The target is RelG, the toxin of a bacterial toxin-antitoxin pair.

Target sequence: MNYTIAIKKQASKALANLSQDSYQKVRDGIRALADNPRPAGCLKLTGREGWRIRIGVYRVIYAIDDSAKKVIILDIGHRKDIYR

The binder is an antibody Fv, numbered sequentially along each chain rather than by an antibody scheme.

Starting design: VH: QVQLVQSGAEVKKPGASVKVSCKAFGYTITDDPVHWVRQAPGQGLEWVGWIDPELDVTKYAQKFQGRVTMTRDTSISTAYMELSRLRSDDTAVYYCARIYYRGGDFDFDVWGQGTMVTVSS VL: DIQMTQSPSSVSASVGDRVTIACRASQDISKYLNWYQQRPGKAPQLLIYAASRLESGVPSRFSGSGSGTDFTLTINSLQPEDFATYYCQQTLGLTLTFGGGTKLEIK

A model of the two together, with the target as the first chain:
Amino acid sequence: MNYTIAIKKQASKALANLSQDSYQKVRDGIRALADNPRPAGCLKLTGREGWRIRIGVYRVIYAIDDSAKKVIILDIGHRKDIYR
Amino acid sequence: QVQLVQSGAEVKKPGASVKVSCKAFGYTITDDPVHWVRQAPGQGLEWVGWIDPELDVTKYAQKFQGRVTMTRDTSISTAYMELSRLRSDDTAVYYCARIYYRGGDFDFDVWGQGTMVTVSS
Amino acid sequence: DIQMTQSPSSVSASVGDRVTIACRASQDISKYLNWYQQRPGKAPQLLIYAASRLESGVPSRFSGSGSGTDFTLTINSLQPEDFATYYCQQTLGLTLTFGGGTKLEIK
């Protein structure tokens, strides 16, 4: 199953500010969502639309549109920024 | 074999735009980010920016922000760099490069042959 | 941005000599440093990655050392083909920055 990936502006900015090692890890995790948008360890967010996965020290917030076969990356943050 | 092949030399007038292409052979352009680096005659290497061709994420050096656009066409494994409002000091060889670091035992580095862009009145 | 300062800007040496080139980063970049060789009219070629790891096909007379902010490239027993310009480059961030280069000339 192969979804397309779209990156929202906030997430694109966050990606561009990562270290090279962190970028590669997060990129690989995002690419994997195209094959399985609901991998082990994903969580559906409470009180808002979307999903969350953990990649290393980062959390990736994303939406799934199954009818369009599209994963939309909404935000990427360091896991220690838990109030966001 | 892994190879990056760039479009040919360009001569432009000040104020014009140039679009340089970079086609990947021996791998899929979406596998790794593509960097653009330039070198004015007799000068050092200057990073222009990069694009992740799969995610369409870009970052540009501050001095080029607002004048450079990096795009790609994944169906033909090609990345592009467009520089607008050209000045004589934009005269340089422009390289695309796949600069890849795995954070471990292996690093992989492929450069295009370079594209000479000459800006003259 | 992480600034990279190379020294010397040029060096004259003879075949067989030992040459050392220094590179300093404006902040701690751990081991995230590459060295490139550029011959006239050619694209840069990677010599050393991760500060000290030789790229495939690079002769063992090249070595890199350092970590943090101070790095060196050493060329033992200089050969005619080694007369070129050398650049360091930090790879910690996605914004790549290069040293100003060191031109190695035949004496």

The site is mostly helical, running from Ser12 through a short loop to Arg31, with strand residues Ile5 and Ile7 alongside. Initially the heavy chain covers target Tyr23, Arg27 and Arg31, while the light chain sits around target Gln20. Below, antibody residues carry a chain label, and unlabelled residues belong to the target.

All structures and effects here are computed: a model's assessment of the predicted interface decides each outcome, with no assay behind it.

## Mutant 1: heavy-chain Glu54Ser

The glutamate in CDR-H2 forms salt bridges with Arg27 and Arg31 and packs against the latter. With serine in its place, the predicted effect is positive, and the mutant becomes the running best.

Serine hydrogen-bonds to Arg27 and still rests against Arg31, which gains a hydrogen bond from the backbone of heavy-chain Thr30. A smaller side chain may let the loops settle closer, and exposed salt bridges often contribute less than their charges suggest.

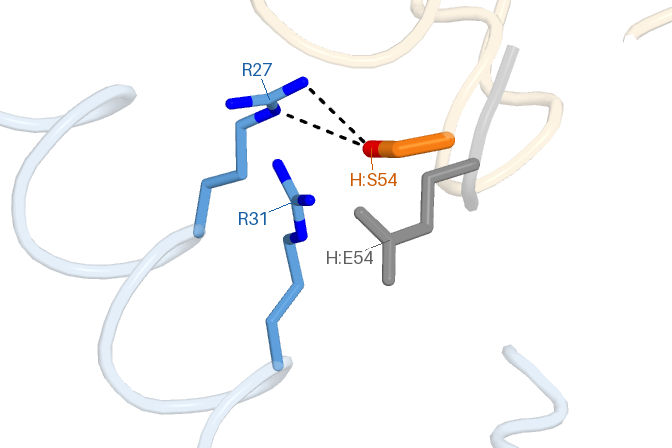
Heavy-chain Glu54Ser beside Arg27 and Arg31, with the old side chain gray, the new one orange and target residues blue. Throughout, dashed lines are the polar contacts of just the one model drawn; some don't hold up in repeat predictions, and the text doesn't count them.

## Mutant 2: light-chain Leu92Ala

This CDR-L3 leucine shares a backbone-to-backbone hydrogen bond with Gln20. The alanine mutant ranks lower, so leucine stays.

Alanine makes no lasting contact with the target. Since it has the same backbone atoms, the larger side chain may have been helping to position the loop.

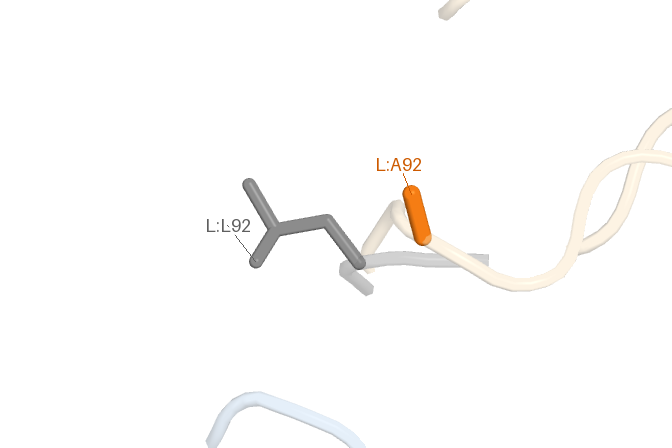
Light-chain Leu92Ala, with no target residue near enough to be drawn.

## Mutant 3: heavy-chain Pro33Asp

The proline in CDR-H1 only grazes Tyr23 and Gln24. Aspartate is predicted to weaken binding greatly and is not kept.

The model can no longer place the antibody with confidence. Proline may matter by restraining the loop, or a charge may be costly here; either way, sparse contacts do not make a residue dispensable.

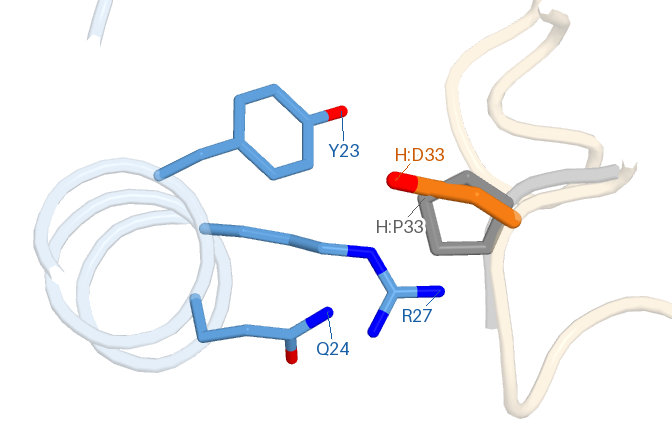
Heavy-chain Pro33Asp laid onto the earlier pose, near Tyr23, Gln24 and Arg27.

## Mutant 4: heavy-chain Ile99Leu

In CDR-H3, this isoleucine hardly reaches Gln20. Leucine ranks higher and joins the running best.

The new side chain packs against Gln20. The two residues are isomers, so the benefit probably comes from shape, with leucine branching one carbon farther from the backbone.

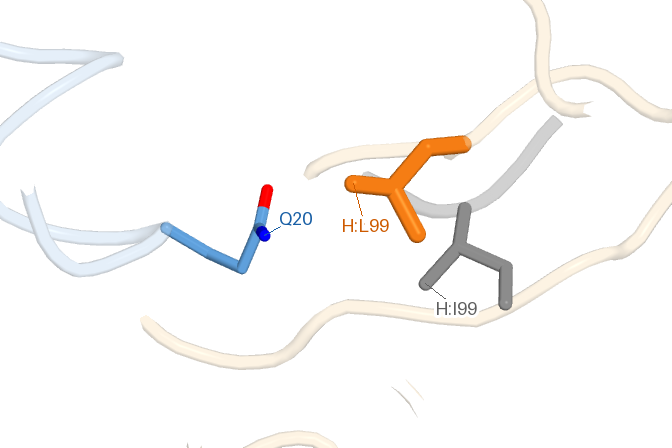
Heavy-chain Ile99Leu next to Gln20.

## Mutant 5: heavy-chain Lys59Val

In the running best, this CDR-H2 lysine makes only marginal contact with Ala16 and Asn17. The predicted effect of valine is negative, and lysine is retained.

Valine does pack against Ala16, so the contacts alone do not explain the result. A long, flexible side chain with a polar tip may better suit the end of this target helix.

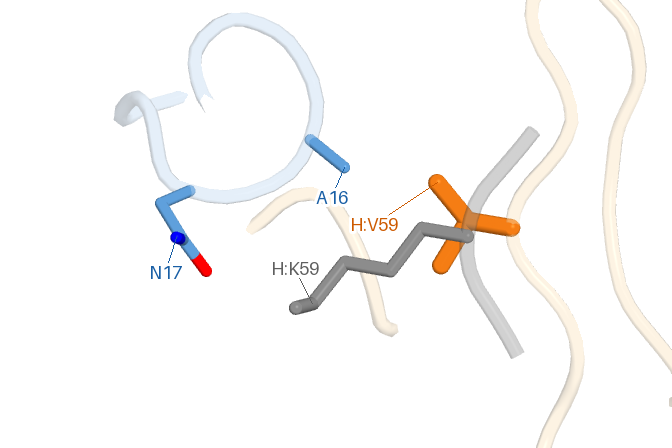
Heavy-chain Lys59Val beside Ala16 and Asn17.

## Mutant 6: heavy-chain Asp31Ile/Leu55Gln/Lys59Val, light-chain Thr91Tyr

Heavy-chain Asp31 hydrogen-bonds through its backbone to Arg27, and heavy-chain Leu55 lies against Arg27 and Ile30. Heavy-chain Lys59 brushes Ala16 and Asn17, as light-chain Thr91 does Gln20. The combination ranks far lower and is discarded.

No reliable pose emerges. The valine was already unfavorable alone, and a polar glutamine in a hydrophobic patch could add to the cost, but the loss cannot be assigned to one substitution.

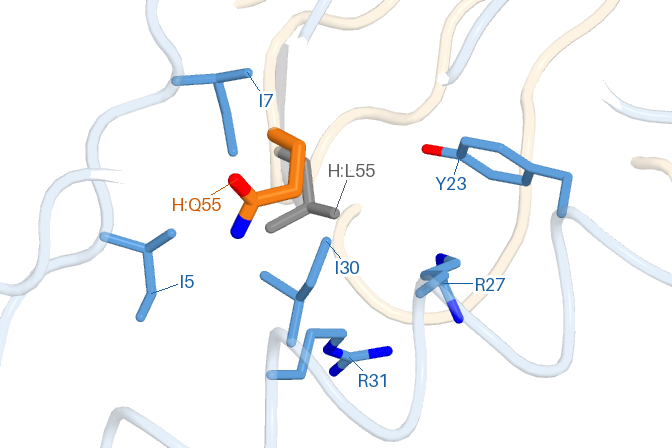
Heavy-chain Leu55Gln laid onto the earlier pose, among Ile5, Ile7, Arg27 and Ile30.

## Mutant 7: heavy-chain Leu99Gln

The recently introduced leucine packs against Gln20. Changing it to glutamine leaves the ranking about the same, and the running best keeps leucine.

Glutamine hydrogen-bonds to Gln20. Meanwhile heavy-chain Phe106 loses its packing with Gln24, and light-chain Leu94 trades Leu18 for Asn17. These changes may cancel out, and the position seems to accept either polar or nonpolar contact.

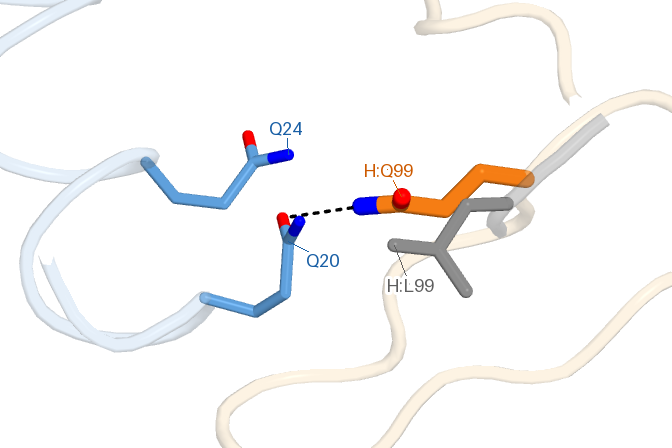
Heavy-chain Leu99Gln with Gln20 and Gln24.

## Mutant 8: heavy-chain Val57Ile

This CDR-H2 valine rests on Leu15. The predicted effect of isoleucine is roughly neutral, so valine remains.

The extra carbon reaches Ile7 and Ser12 while contact with Leu15 persists. Valine apparently supplies the useful packing already, and touching more residues need not improve an interface.

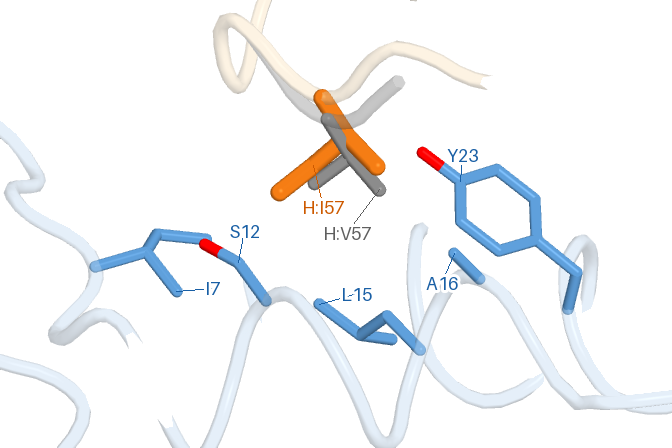
Heavy-chain Val57Ile near Ile7, Ser12 and Leu15.

## Mutant 9: heavy-chain Trp50Lys

The tryptophan in CDR-H2 packs against Tyr23 in the middle of the site. Lysine has a strongly negative predicted effect and is dropped.

The antibody's placement becomes too uncertain to read contacts from. A likely reason is that lysine removes a broad aromatic surface and puts a charge where water has limited access.

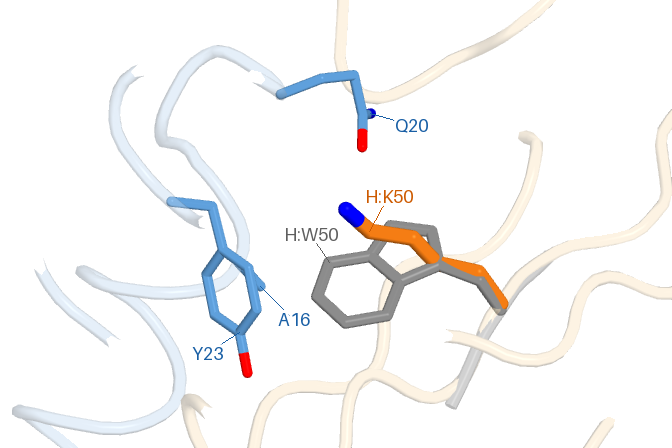
Heavy-chain Trp50Lys laid onto the earlier pose, with Ala16, Gln20 and Tyr23.

## Mutant 10: light-chain Gly93Glu

This CDR-L3 glycine is only just in contact with Gln20. Glutamate is predicted to strengthen binding and is carried forward.

Its new hydrogen bond to Gln20 is a backbone interaction, and no salt bridge appears. Replacing flexible glycine may steady the loop, so the charge itself need not be responsible.

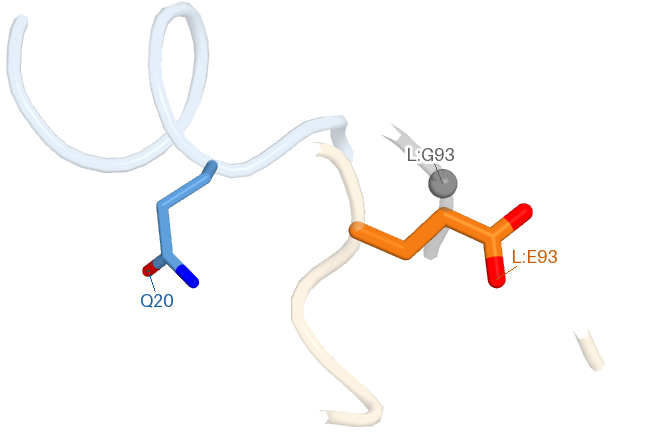
Light-chain Gly93Glu beside Gln20.

## Mutant 11: heavy-chain Tyr100Leu, light-chain Leu92Ala/Leu94Ile/Leu96Lys

Heavy-chain Tyr100, in CDR-H3, has no persistent target contact. In CDR-L3, light-chain Leu92 makes its backbone bond with Gln20, light-chain Leu94 packs against Ala16, Leu18, Gln20 and Tyr23, and light-chain Leu96 skims Gln20. This mutant ranks higher, and all four substitutions enter the running best.

Light-chain Lys96 now hydrogen-bonds to Gln20, while light-chain Ile94 keeps the earlier packing except with Leu18. Heavy-chain Leu100 still has no regular partner, and light-chain Glu93 loses its backbone bond. Light-chain Ala92 retains the bond that it lost as a single substitution, showing how much context matters. The lysine is a plausible source of the gain, but no mutant isolates it.

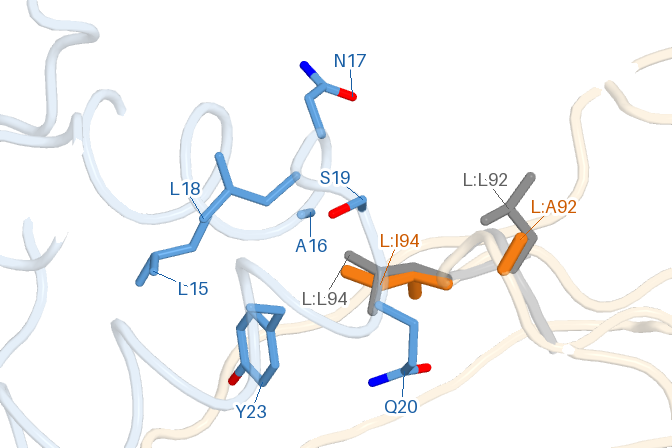
Light-chain Leu92Ala/Leu94Ile along the target stretch from Leu15 to Gln20, with Tyr23.

## Mutant 12: heavy-chain Thr30Tyr

The backbone of this CDR-H1 threonine hydrogen-bonds to Arg27. Tyrosine is predicted to weaken binding, leaving the running best unchanged.

The ring packs against Arg31, and heavy-chain Asp31 gains a salt bridge to that arginine, but the threonine's bond to Arg27 is gone. Added contact with Arg31 seems a poor exchange for it.

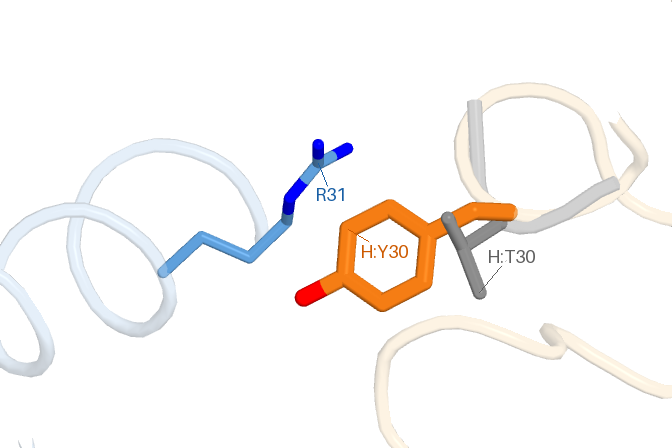
Heavy-chain Thr30Tyr next to Arg31.

## Mutant 13: heavy-chain Thr30Asp/Trp50Phe, light-chain Glu93Thr/Ile94His

Heavy-chain Thr30 bonds to Arg27, and heavy-chain Trp50 lies against Tyr23. Light-chain Glu93 lightly touches Gln20, and light-chain Ile94 covers Ala16, Gln20 and Tyr23. Together the substitutions have a large negative predicted effect, and none is kept.

The pose shifts, and none of the new residues holds a contact. Packing is also lost between heavy-chain Leu55 and Ile30, heavy-chain Leu99 and Gln20, and heavy-chain Phe106 and Asp21. Altering two partners of Tyr23 at once may dislodge the interface, though the individual effects are unknown.

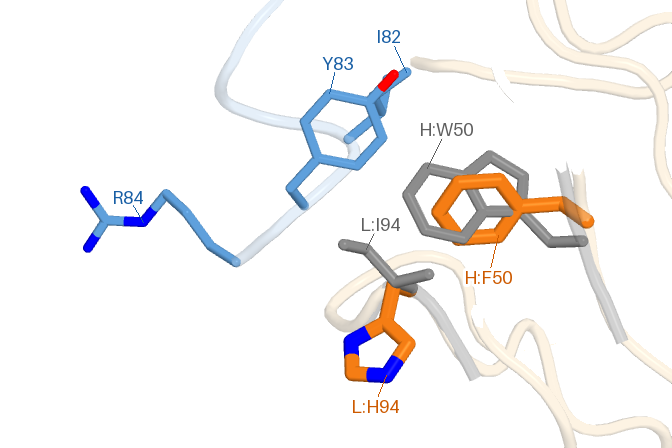
Light-chain Ile94His and heavy-chain Trp50Phe, with the old binder laid onto the new pose, near Ile82, Tyr83 and Arg84.

## Mutant 14: heavy-chain Ser54Thr/Val57Gln/Tyr101Arg, light-chain Lys96Gly

Heavy-chain Ser54 bonds to Arg27 and touches Arg31, heavy-chain Val57 rests on Leu15, and heavy-chain Tyr101 in CDR-H3 packs against Gln24. Light-chain Lys96 hydrogen-bonds to Gln20. The mutant ranks much lower and is set aside.

Threonine preserves the serine's contacts, and glutamine swaps Leu15 packing for a hydrogen bond to Ser12. Arginine still meets Gln24 and adds a salt bridge to Asp28, while heavy-chain Asp31 gains one to Arg31. Glycine scarcely reaches Gln20. The losses at Leu15 and Gln20 may outweigh the new polar contacts, although their shares cannot be separated.

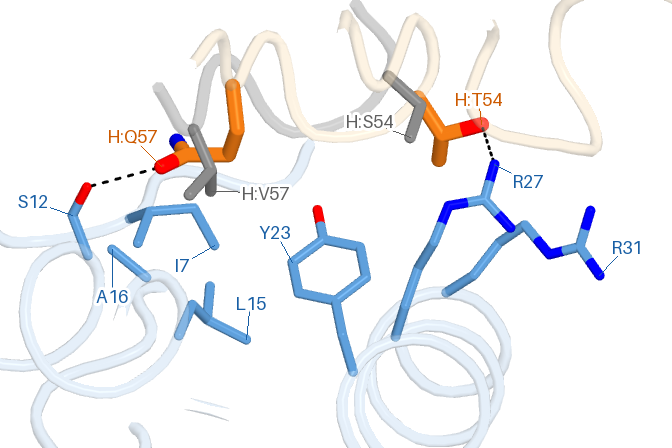
Heavy-chain Ser54Thr/Val57Gln near Ser12, Leu15, Arg27 and Arg31.

## Mutant 15: heavy-chain Asp32Thr

This CDR-H1 aspartate has only a glancing contact with Arg27. Predicted binding hardly changes with threonine, which is not adopted.

The new contact is just as faint, suggesting that the negative charge contributes little despite the nearby arginine.

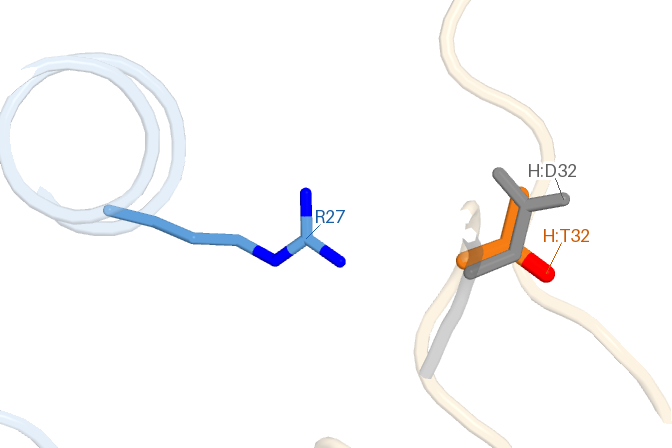
Heavy-chain Asp32Thr near Arg27.

## Mutant 16: heavy-chain Leu55Ile

The leucine in CDR-H2 now packs against Ile7, Arg27 and Ile30. Isoleucine ranks lower, so leucine stays.

Only the Ile7 contact survives. Branching next to the backbone probably keeps isoleucine from spanning the patch, even though it is similarly hydrophobic.

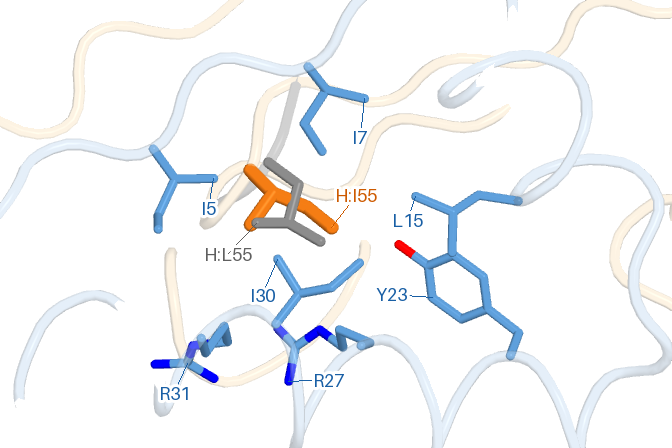
Heavy-chain Leu55Ile among Ile5, Ile7, Arg27 and Ile30.

## Mutant 17: heavy-chain Ser54Ala

Serine here hydrogen-bonds to Arg27 and packs against Arg31. Alanine ranks about level with it, and serine is retained.

Alanine keeps the packing without the hydrogen bond. This suggests that the gain in the first mutant came from removing glutamate's bulk or charge more than from adding a hydroxyl.

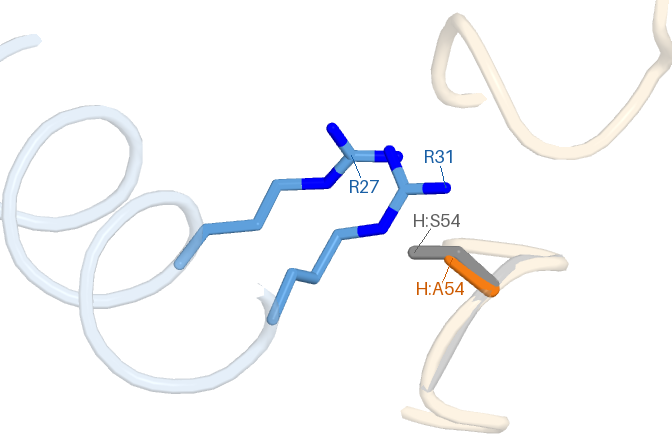
Heavy-chain Ser54Ala beside Arg27 and Arg31.

## Mutant 18: heavy-chain Asp32Gln

The aspartate again sits at the fringe of Arg27. For glutamine, the predicted effect is essentially neutral, and the running best stands.

Glutamine also only brushes the arginine. As with threonine, a neutral polar side chain appears to serve as well as the acid.

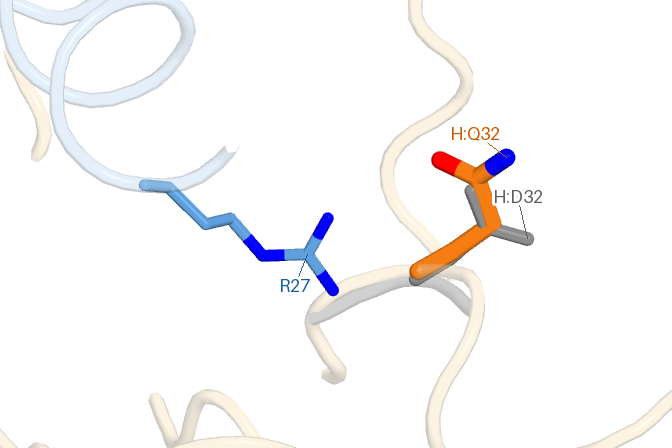
Heavy-chain Asp32Gln near Arg27.

## The final design

The overall best is mutant 11, which ranks far higher than the start and has a confidently predicted interface. It carries heavy-chain Glu54Ser/Ile99Leu/Tyr100Leu and light-chain Leu92Ala/Gly93Glu/Leu94Ile/Leu96Lys.

Final sequence: VH: QVQLVQSGAEVKKPGASVKVSCKAFGYTITDDPVHWVRQAPGQGLEWVGWIDPSLDVTKYAQKFQGRVTMTRDTSISTAYMELSRLRSDDTAVYYCARLLYRGGDFDFDVWGQGTMVTVSS VL: DIQMTQSPSSVSASVGDRVTIACRASQDISKYLNWYQQRPGKAPQLLIYAASRLESGVPSRFSGSGSGTDFTLTINSLQPEDFATYYCQQTAEITKTFGGGTKLEIK

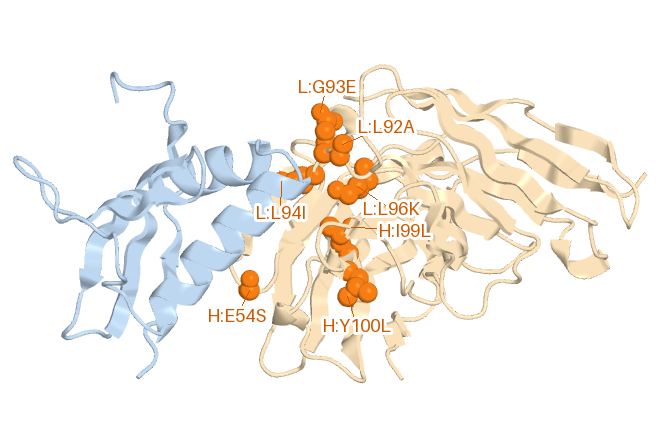
The whole final complex, with the target pale blue, the binder pale orange and side chains that differ from the start as orange spheres.

## What this target wants

The predictions favor an interface built around Tyr23, Arg27 and Gln20. At Tyr23, that means broad nonpolar packing from heavy-chain Trp50 and light-chain Ile94, plus a hydrogen bond from heavy-chain Asp52. That aspartate, never varied, also forms a salt bridge with Arg27, which is further held by the backbones of heavy-chain Thr30 and Asp31. Nearby, the favored heavy-chain residues are a small serine or alanine at 54, leucine at 55 to span Ile7 and Ile30, and valine or isoleucine at 57 over Leu15.

Around Gln20, the predictions favor leucine or glutamine at heavy-chain 99 and a CDR-L3 shape that preserves the backbone bond from light-chain 92. The best design also meets Gln20 with heavy-chain Phe106 and light-chain Lys96, and prefers glutamate to glycine at light-chain 93.

Heavy-chain 32 tolerates different polar residues. The predictions disfavor putting a charge in place of heavy-chain Pro33 or Trp50, tyrosine at heavy-chain 30, isoleucine at heavy-chain 55 and valine at heavy-chain 59. They also argue against giving up central contacts for extra salt bridges at the edge of the site.